# Designing a nanobody against a VapC family toxin

The target was a type II toxin-antitoxin system VapC family toxin from Phascolarctobacterium.

Target sequence: MKLLLDTHILLWAITNDQELTETTKELILCADNDIYFSIISVWEVQLKHLAHPKALPIDGEQFASYCKDSGFKCLPLNCKPIFLLKKLRRKQESAPHKDPFDRLLICQALDENMLFITHDHLLNDYDVANVVSV

Starting nanobody, numbered sequentially along the chain: QVQLVESGGGSAQPGGSLRLSCAVSGSRLPIYAMGWFRQAPGKQRELVARIKGIDGTTNYADSVKGRFTISRDNGWNTVYLQSNSLKPEDSAVYYCNVAESHLVRGVTSDYWGQGTQVTVSS

Here is the predicted structure of the unmutated complex.
């Protein structure tokens, strides 16, 4: 299966962080799964590093390098996922979710026929079938 | 090879302060955590303070909370321990530790410095 990981899961995977659930580890280590990281996640890491280098001491270049060393495939960004943002809707009125990185990652996974694996259970509120919270 | 060089140890009076430094070189994997451990004669090595490499989360032994502060530089090159309000029971050899861990590569490695003595007069 083709899996796009959210940025936090990618950060936890490259450091084998204790926040990784056993389910998530099994998904990443399964030989039948192709693991992807998005340019969007590289951008998110770079911005967070530049804003708060003590809180996130790796930059986007190091992050991308560590992901590639893990055998994760880089997913470039084109315009199609950006256009899909206008169709992305929540199932019901719920607390606003405004993280532009998460919304664009969901759309990119939709465009590429991937499951989006996320640590954030609030993302299940989107009216899409490809979000898997772990 | 990952190499760790501690400095800043020495003697202090009760209530005094010392600042320990650890210079880190040769790391090629993501650093999961950096920290300080200590070992007094006849005792097991114990955690003093740890800082996670990704998010800067800190963890302290109960015996040093409020007195010791761990920090690092932005480049993962140096970790510090500011040790205030020192007590005779803080006397020990202090060891710098760096942990590298990588899920897919299956690597978990701890690296240790040679240690620096801290002695607080009784």
């Amino acid at each position: 299966m083709k899996l796009l990981l959210d940025t936090h899961i990618l950060l936890w995977a490259i450091t084998n962080d204790q926040e990784l659930t056993e389910t998530t580890k099994e998904l990443i280590l399964c030989a039948d799964n192709d693991i992807y990281f998005s340019i969007i996640s590289v951008w998110e890491v770079q911005l967070k590093h530049l804003a708060h280098p003590k809180a996130l001491p790796i930059d986007g270049e190091q992050f991308a390098s560590y992901c590639k060393d893990s055998g994760f495939k880089c997913l470039p960004l084109n315009c199609k996922p950006i256009f899909l943002l206008k169709k992305l809707r929540r199932k019901q009125e719920s607390a606003p979710h405004k993280d532009p990185f998460d919304r664009l990652l969901i759309c990119q996974a939709l465009d590429e026929n991937m499951l989006f694996i996320t640590h954030d259970h609030l993302l299940n509120d989107y009216d899409v079938a490809n979000v898997v919270s772990v | 090879q990952v190499q760790l060089v501690e400095s800043g140890g020495g003697s202090a009076q009760p209530g005094g302060s010392l600042r320990l430094s650890c210079a880190v070189s040769g790391s090629r994997l993501p650093i999961y955590a950096m920290g300080w451990f200590r070992q007094a004669p006849g005792k097991q090595r114990e955690l003093v303070a740890r800082i996670k490499g990704i998010d800067g989360t800190t963890n302290y032994a109960d015996s040093v909370k409020g007195r010791f502060t761990i920090s690092r530089d932005n480049g993962w090159n140096t970790v510090y321990l500011q040790s205030n309000s020192l007590k005779p029971e803080d006397s020990a050899v202090y060891y710098c530790n760096v942990a590298e861990s990588h899920l897919v590569r299956g690597v978990t490695s701890d690296y240790w410095g040679q240690g620096t003595q801290v002695t607080v007069s009784s």

All structures and changes in binding described here were computed predictions, not measurements.

## 1. Ile54Leu/His102Phe/Arg105Ile

This mutant reshaped the binder's Ile54 in CDR2 and made two polar CDR3 residues hydrophobic. The starting nanobody, the first working design, had no reliable placement on the target, so the original contacts were unknown. Predicted binding weakened. The mutant could not be placed reliably either, leaving the cause open.

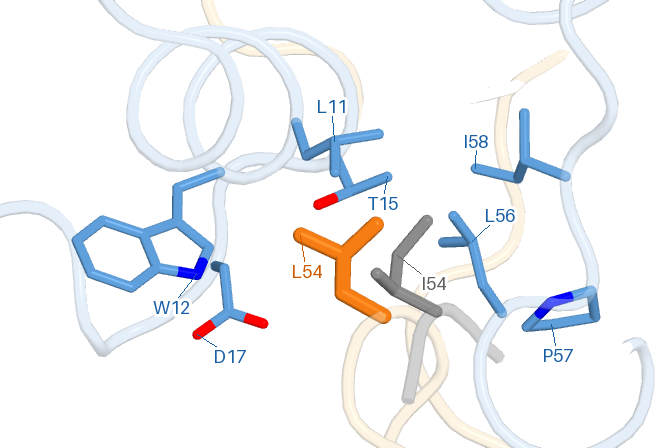
Ile54Leu, with the old side chain in gray, the new one in orange, and target residues including Leu11, Trp12 and Thr15 in blue. Throughout, dashed lines are the polar contacts of just the one model drawn; the text counts only contacts that most of the models share.

## 2. His102Ser

In CDR3, His102, whose partners were undefined, exchanged its imidazole ring for a small hydroxyl group. The mutation lowered predicted affinity relative to the working design. The ring may have offered useful surface, but no dependable complex was available to show it.

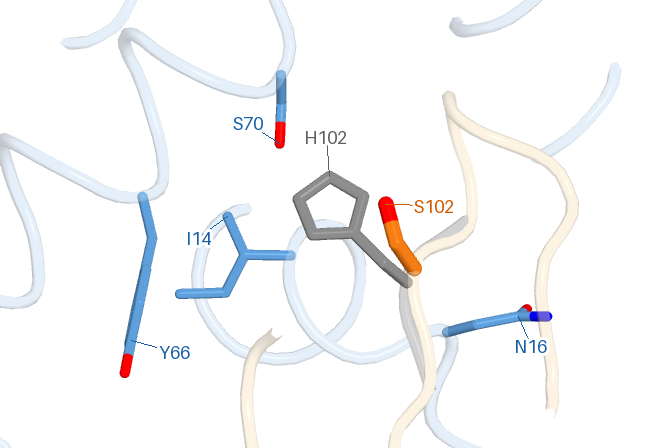
His102Ser with target Ile14, Asn16, Tyr66 and Ser70.

## 3. Pro30Val/Tyr32Thr/Asp55Ile

Three β-branched residues replaced a proline and a tyrosine in CDR1 and an aspartate in CDR2, none with established contacts. All told, the mutant was predicted to bind more weakly than the working design. Its position stayed uncertain, and the three effects could not be separated.

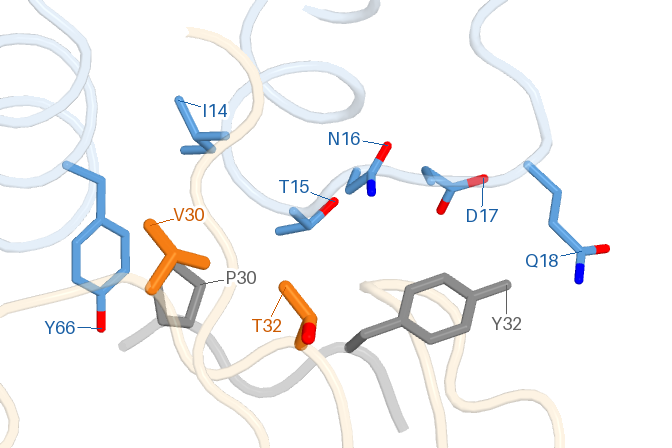
Pro30Val/Tyr32Thr with target Ile14, Thr15, Asn16, Asp17 and Tyr66.

## 4. Pro30Asn/Ile54Thr/Val104Glu

One nonpolar residue in each CDR, all without assigned partners, became polar or charged. Compared with the working design, the combination produced looser modelled binding. Polar groups are costly to bury, although without a trustworthy complex that explanation remained a guess.

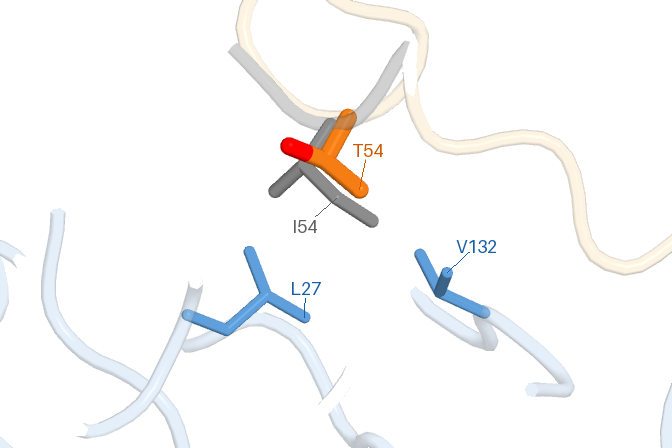
Ile54Thr with target Leu27 and Val132, the old binder laid onto the new pose.

## 5. Gly53Leu/Val104Thr

Gly53 in CDR2 gained a bulky side chain, and Val104 in CDR3 traded a methyl group for a hydroxyl. Neither had known contacts. With both swapped in, the nanobody ended up a weaker predicted binder than the working design. No clear binding geometry emerged to explain why.

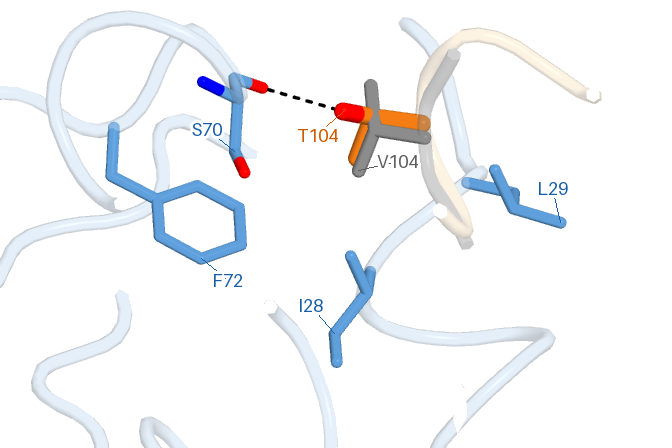
Val104Thr with target Ile28, Leu29, Ser70 and Phe72.

## 6. Pro30Val

Here Pro30 in CDR1, its contacts unresolved, became valine on its own. The prediction was for weakened binding relative to the working design. The complex remained uncertain, but proline restricts the backbone, so its loss may have loosened a useful loop shape.

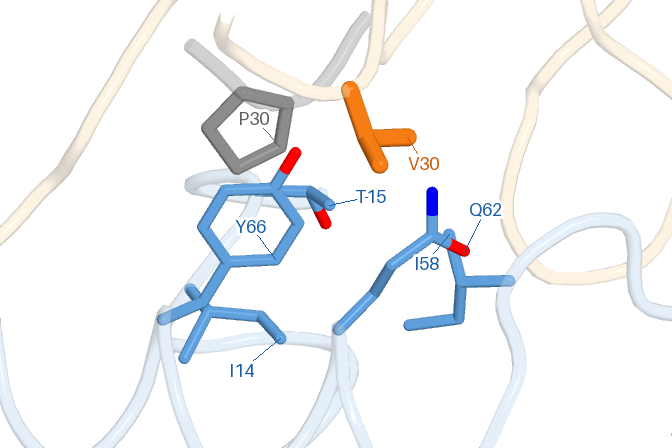
Pro30Val with target Ile14, Thr15, Ile58 and Tyr66.

## 7. Asp55Tyr/Leu103Phe

Aromatic residues replaced Asp55 in CDR2 and Leu103 in CDR3, neither of which had identifiable partners. The pair reduced computed affinity below that of the working design. With no credible placement, neither ring could be singled out as the cause.

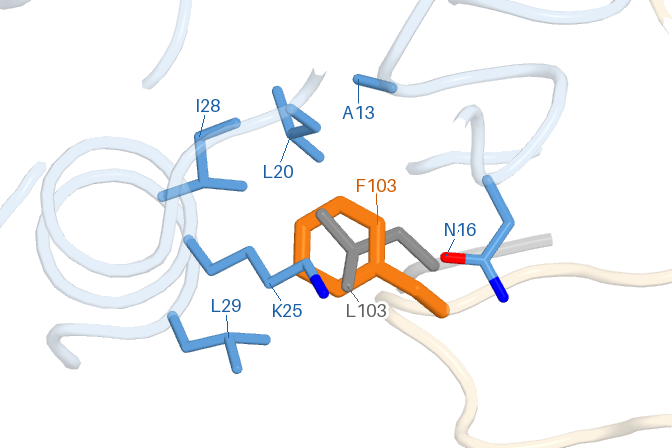
Leu103Phe with target Asn16, Lys25, Ile28 and Leu29.

## 8. Val104Phe

Val104 in CDR3, with no defined contacts, became a much larger hydrophobic residue. Overall, the mutant was expected to bind more weakly than the working design. Its contacts were also unresolved, though the result suggested that added bulk did not suit this position.

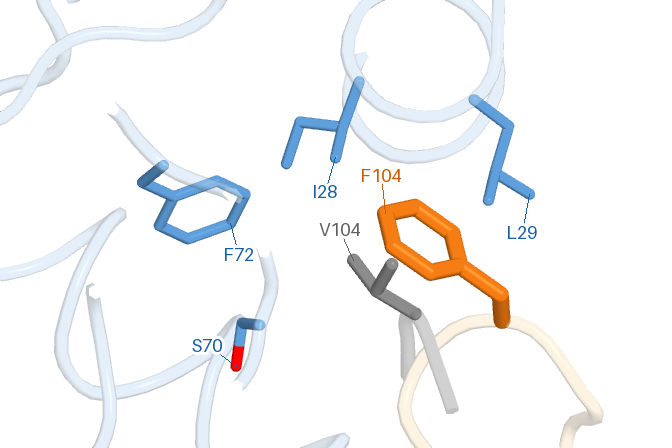
Val104Phe with target Ile28, Leu29, Ser70 and Phe72.

## 9. Leu103Asn

Leu103 in CDR3, its partners unknown, gave way to a polar amide of roughly similar shape. Set against the working design, this produced looser predicted binding. No reliable complex resulted, but the exchange hinted that hydrophobic character mattered here.

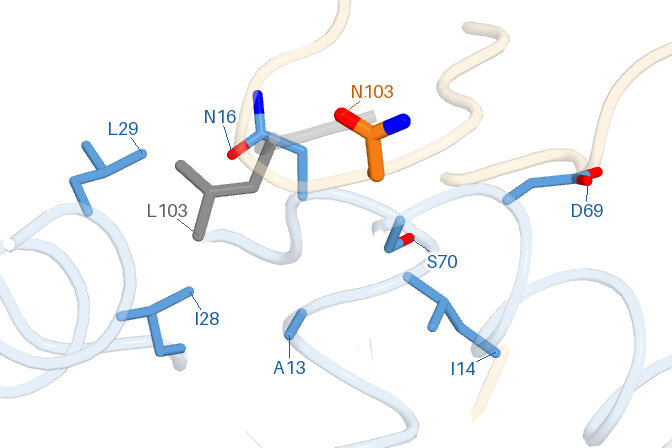
Leu103Asn with target Ala13, Asn16, Ile28 and Leu29.

## 10. Ala99Leu/Val107Leu

Ala99 and Val107, toward either end of CDR3 and without assigned contacts, both grew into leucine. With these in place, the nanobody became a stronger predicted binder, and the mutant became the working design.

The complex could now be modelled with confidence, yet neither leucine touched the target consistently. Their contacts therefore did not explain the gain. One or both may have helped CDR3 adopt a suitable shape.

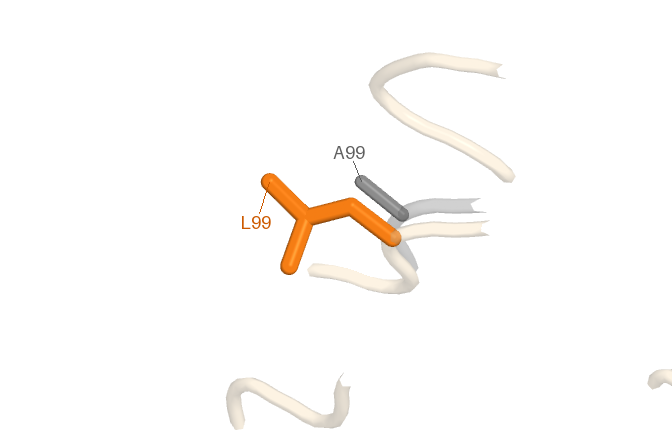
Ala99Leu, with no target residue close enough to be drawn.

## 11. Tyr32Phe/Ile54Thr/Leu103Phe

In the working design, Tyr32 in CDR1 lay against target Asp17, and Ile54 in CDR2 against target Thr15 and Ile58. Leu103 in CDR3 nestled among target Ala13, Asn16, Lys25, Ile28 and Leu29. When they became phenylalanine, threonine and phenylalanine, respectively, predicted binding weakened sharply.

The nanobody no longer had a dependable placement. Threonine may have offered too little nonpolar surface, or a rigid ring may have fitted poorly where Leu103 had been, but the effects were not isolated.

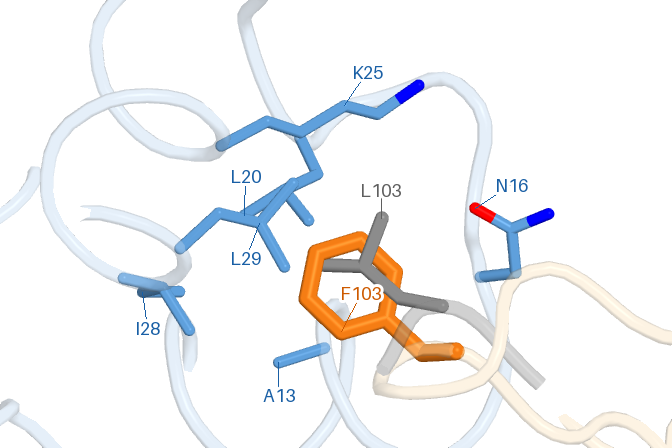
Leu103Phe with target Ala13, Asn16, Lys25, Ile28 and Leu29.

## 12. Tyr32Asn

Tyr32 in CDR1, which rested on target Asp17, was shortened to asparagine. This mutation greatly improved predicted affinity and was carried into the working design.

Asn32 hydrogen-bonded to the backbone of target Thr15 and Asn16, where a helix gave way to a loop. Elsewhere, binder Ile54 gained contact with target Leu11, and framework Trp76 with target Thr15. Binder His102 lost a hydrogen bond to target Ser70, and Leu103 lost contact with target Ala13. Helix ends often expose unpaired backbone groups, and the short amide probably satisfied these while letting nearby hydrophobic residues settle against the target.

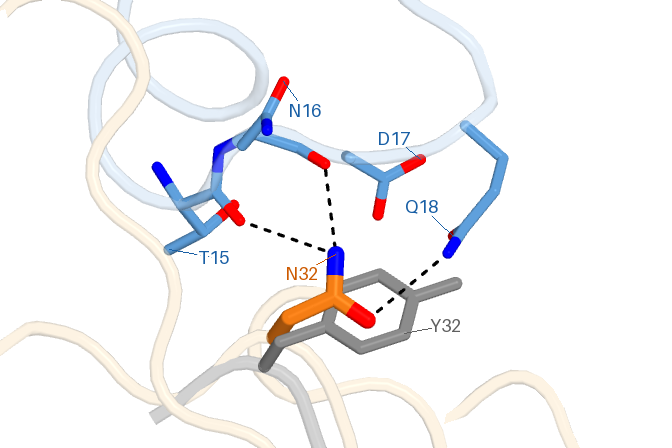
Tyr32Asn with target Thr15, Asn16, Asp17 and Gln18.

## 13. Ala33Gly/Gly56Glu/Ser109Tyr

Ala33 in CDR1 lost its methyl group, Gly56 in CDR2 gained an acidic side chain, and Ser109 in CDR3 became aromatic. Gly56 had only grazed target Ala55, and the other two had no persistent contacts. Taken together, the mutations were predicted to strengthen binding, and all three entered the working design.

Glu56 packed against Lys54 and Ala55 in a target loop, while Gly33 and Tyr109 made no lasting contact. The longer reach of glutamate, perhaps aided by the lysine's positive charge, was a plausible reason. However, no salt bridge appeared there, and indirect help from the other mutations could not be excluded.

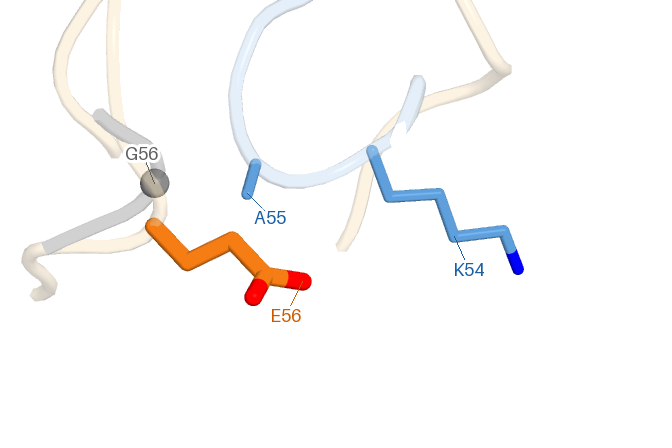
Gly56Glu with target Lys54 and Ala55.

## 14. Pro30Met/Ser101Leu

Pro30 in CDR1 sat against target Ile14, Thr15 and Tyr66, while Ser101 in CDR3 hydrogen-bonded to target Asn16. Compared with the working design, methionine and leucine at these positions produced far looser modelled binding.

No new contacts could be assigned with confidence. A leucine side chain could not supply serine's hydrogen bond, and flexible methionine may have been a poor substitute for the compact proline ring, consistent with the result for Pro30Val.

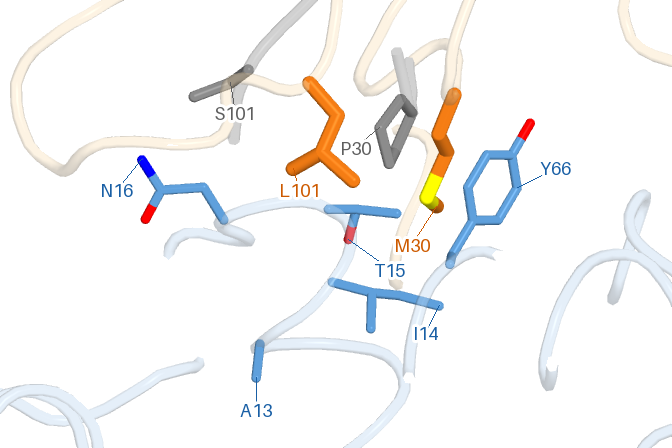
Pro30Met/Ser101Leu laid onto the earlier design's pose, with target Ile14, Thr15, Asn16 and Tyr66.

## 15. Ile54Asn/His102Asn

Ile54 in CDR2 touched target Leu11, Trp12, Thr15 and Asp17, and His102 in CDR3 leaned on target Ser70. With asparagine swapped in at both, the nanobody ended up a much weaker predicted binder than the working design.

Its placement became uncertain. The amide that suited exposed backbone at position 32 was probably mismatched with the nonpolar helix surface facing position 54. Loss of the histidine ring may also have contributed, as His102Ser had suggested.

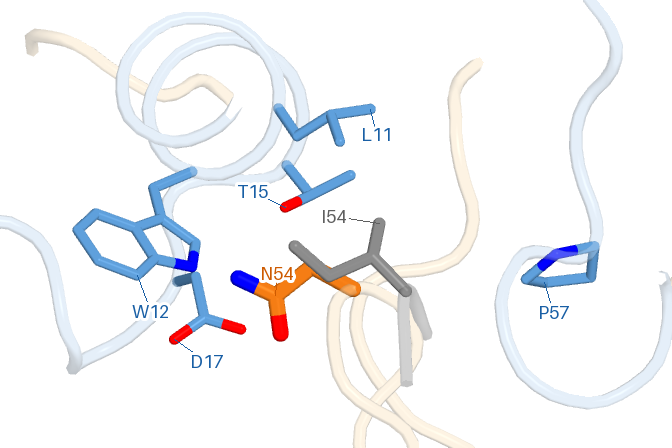
Ile54Asn laid onto the earlier design's pose, with target Leu11, Trp12, Thr15 and Asp17.

## 16. Pro30Arg/Ser101His/Leu103Gly

This mutant enlarged Pro30, which contacted target Ile14, Thr15 and Tyr66, and Ser101, the hydrogen-bond partner of target Asn16. It also removed the Leu103 side chain from among target Asn16, Lys25, Ile28 and Leu29. Computed binding fell far below that of the working design.

No convincing complex remained. Glycine presumably left a hydrophobic patch uncovered, while arginine and histidine may have crowded sites suited to small residues.

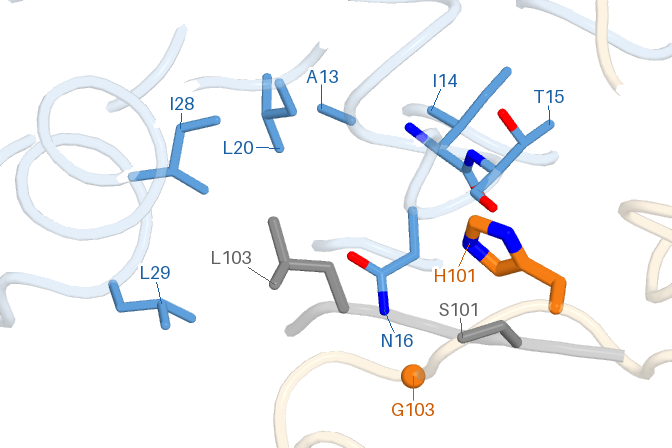
Ser101His/Leu103Gly laid onto the earlier design's pose, with target Asn16, Ile28 and Leu29.

## 17. Lys52Asn/Leu103Thr

Lys52 in CDR2 lay against target Asp17 and formed salt bridges with both Asp17 and Glu19. Leu103 in CDR3 covered target Asn16, Lys25, Ile28 and Leu29. Replacing them with shorter, neutral polar residues greatly lowered predicted affinity relative to the working design.

The mutant could not be positioned reliably. Asparagine lacked the charge to pair with the acidic loop, and threonine offered less hydrophobic reach than leucine. Either loss might have been sufficient.

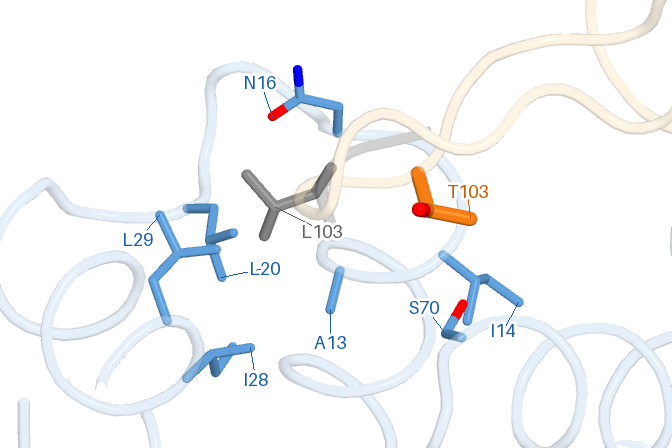
Leu103Thr with target Asn16, Leu20, Ile28 and Leu29.

## 18. Pro30Gln/Asn32Arg

Two CDR1 residues were lengthened: Pro30, which met target Ile14, Thr15 and Tyr66, and Asn32, which bonded to the backbone of target Thr15 and Asn16. All told, the mutant was predicted to bind much more weakly than the working design.

Its contacts were unresolved. Arginine was probably too long to reproduce asparagine's hydrogen bonds, and glutamine lacked proline's rigidity and nonpolar ring.

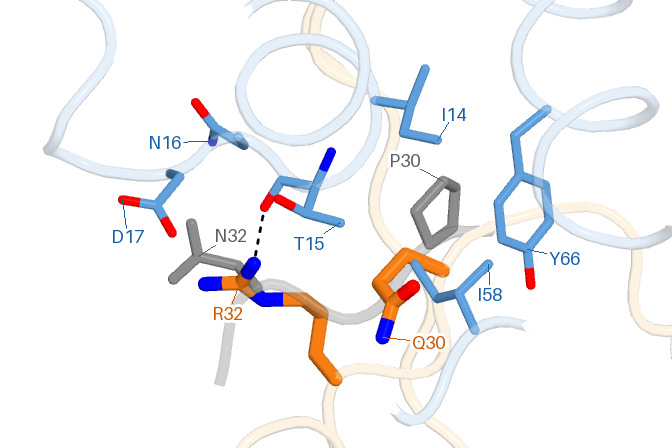
Pro30Gln/Asn32Arg with target Ile14, Thr15, Asn16, Asp17 and Tyr66.

## The final design

The best design was mutant 13, carrying Tyr32Asn/Ala33Gly/Gly56Glu/Ala99Leu/Val107Leu/Ser109Tyr. It had a confidently modelled interface and was predicted to bind far better than the starting nanobody.

Final sequence: QVQLVESGGGSAQPGGSLRLSCAVSGSRLPINGMGWFRQAPGKQRELVARIKGIDETTNYADSVKGRFTISRDNGWNTVYLQSNSLKPEDSAVYYCNVLESHLVRGLTYDYWGQGTQVTVSS

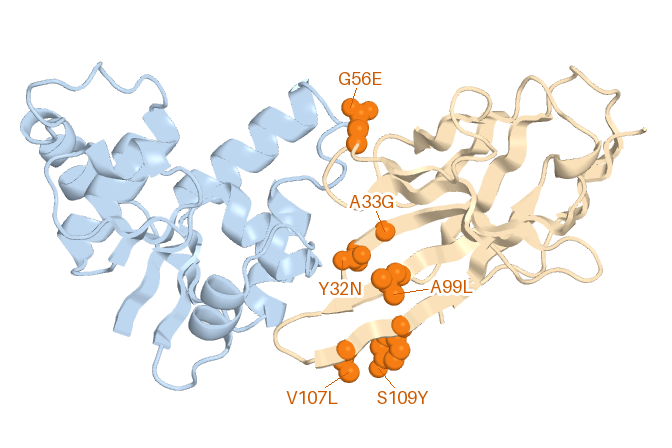
The whole final complex, with the target in pale blue, the binder in pale orange and side chains that differ from the start as orange spheres.

## What this target wants from a binder

The predictions favored short polar side chains facing target Thr15 and Asn16. Asparagine at binder position 32 was the only gain traced to a single mutation, and Ser101 supplied another hydrogen bond. Nearby, a positive residue at binder position 52 complemented target Asp17 and Glu19. Binder Asp55 sat close to the like charge of target Asp17, yet neither combination that removed it helped.

Around this polar center, the predictions favored nonpolar residues of modest size: Pro30 against target Ile14 and Tyr66, Ile54 against target Leu11 and Trp12, Leu103 against target Ile28 and Leu29, and Val104 against target Ser70 and Phe72. The ring of binder His102 also met Ser70.

The target loop from Pro53 to Ile58 was engaged by binder Glu56 and three framework residues that were never varied. Arg72 hydrogen-bonded to the backbone of target Lys54, Asn74 touched target Pro53, and Trp76 spanned target Thr15, Pro57, Ile58 and Tyr66. The binder's leucine pair at 99 and 107 was favored despite making no steady contact.

The changes to avoid, by these predictions, were replacing Pro30, shrinking His102, making Leu103 polar and enlarging Val104. On the less direct evidence of combined mutations, they also disfavored a polar residue at binder position 54, a ring or glycine at 103, bulk at 101, arginine at 32 and loss of the charge at 52.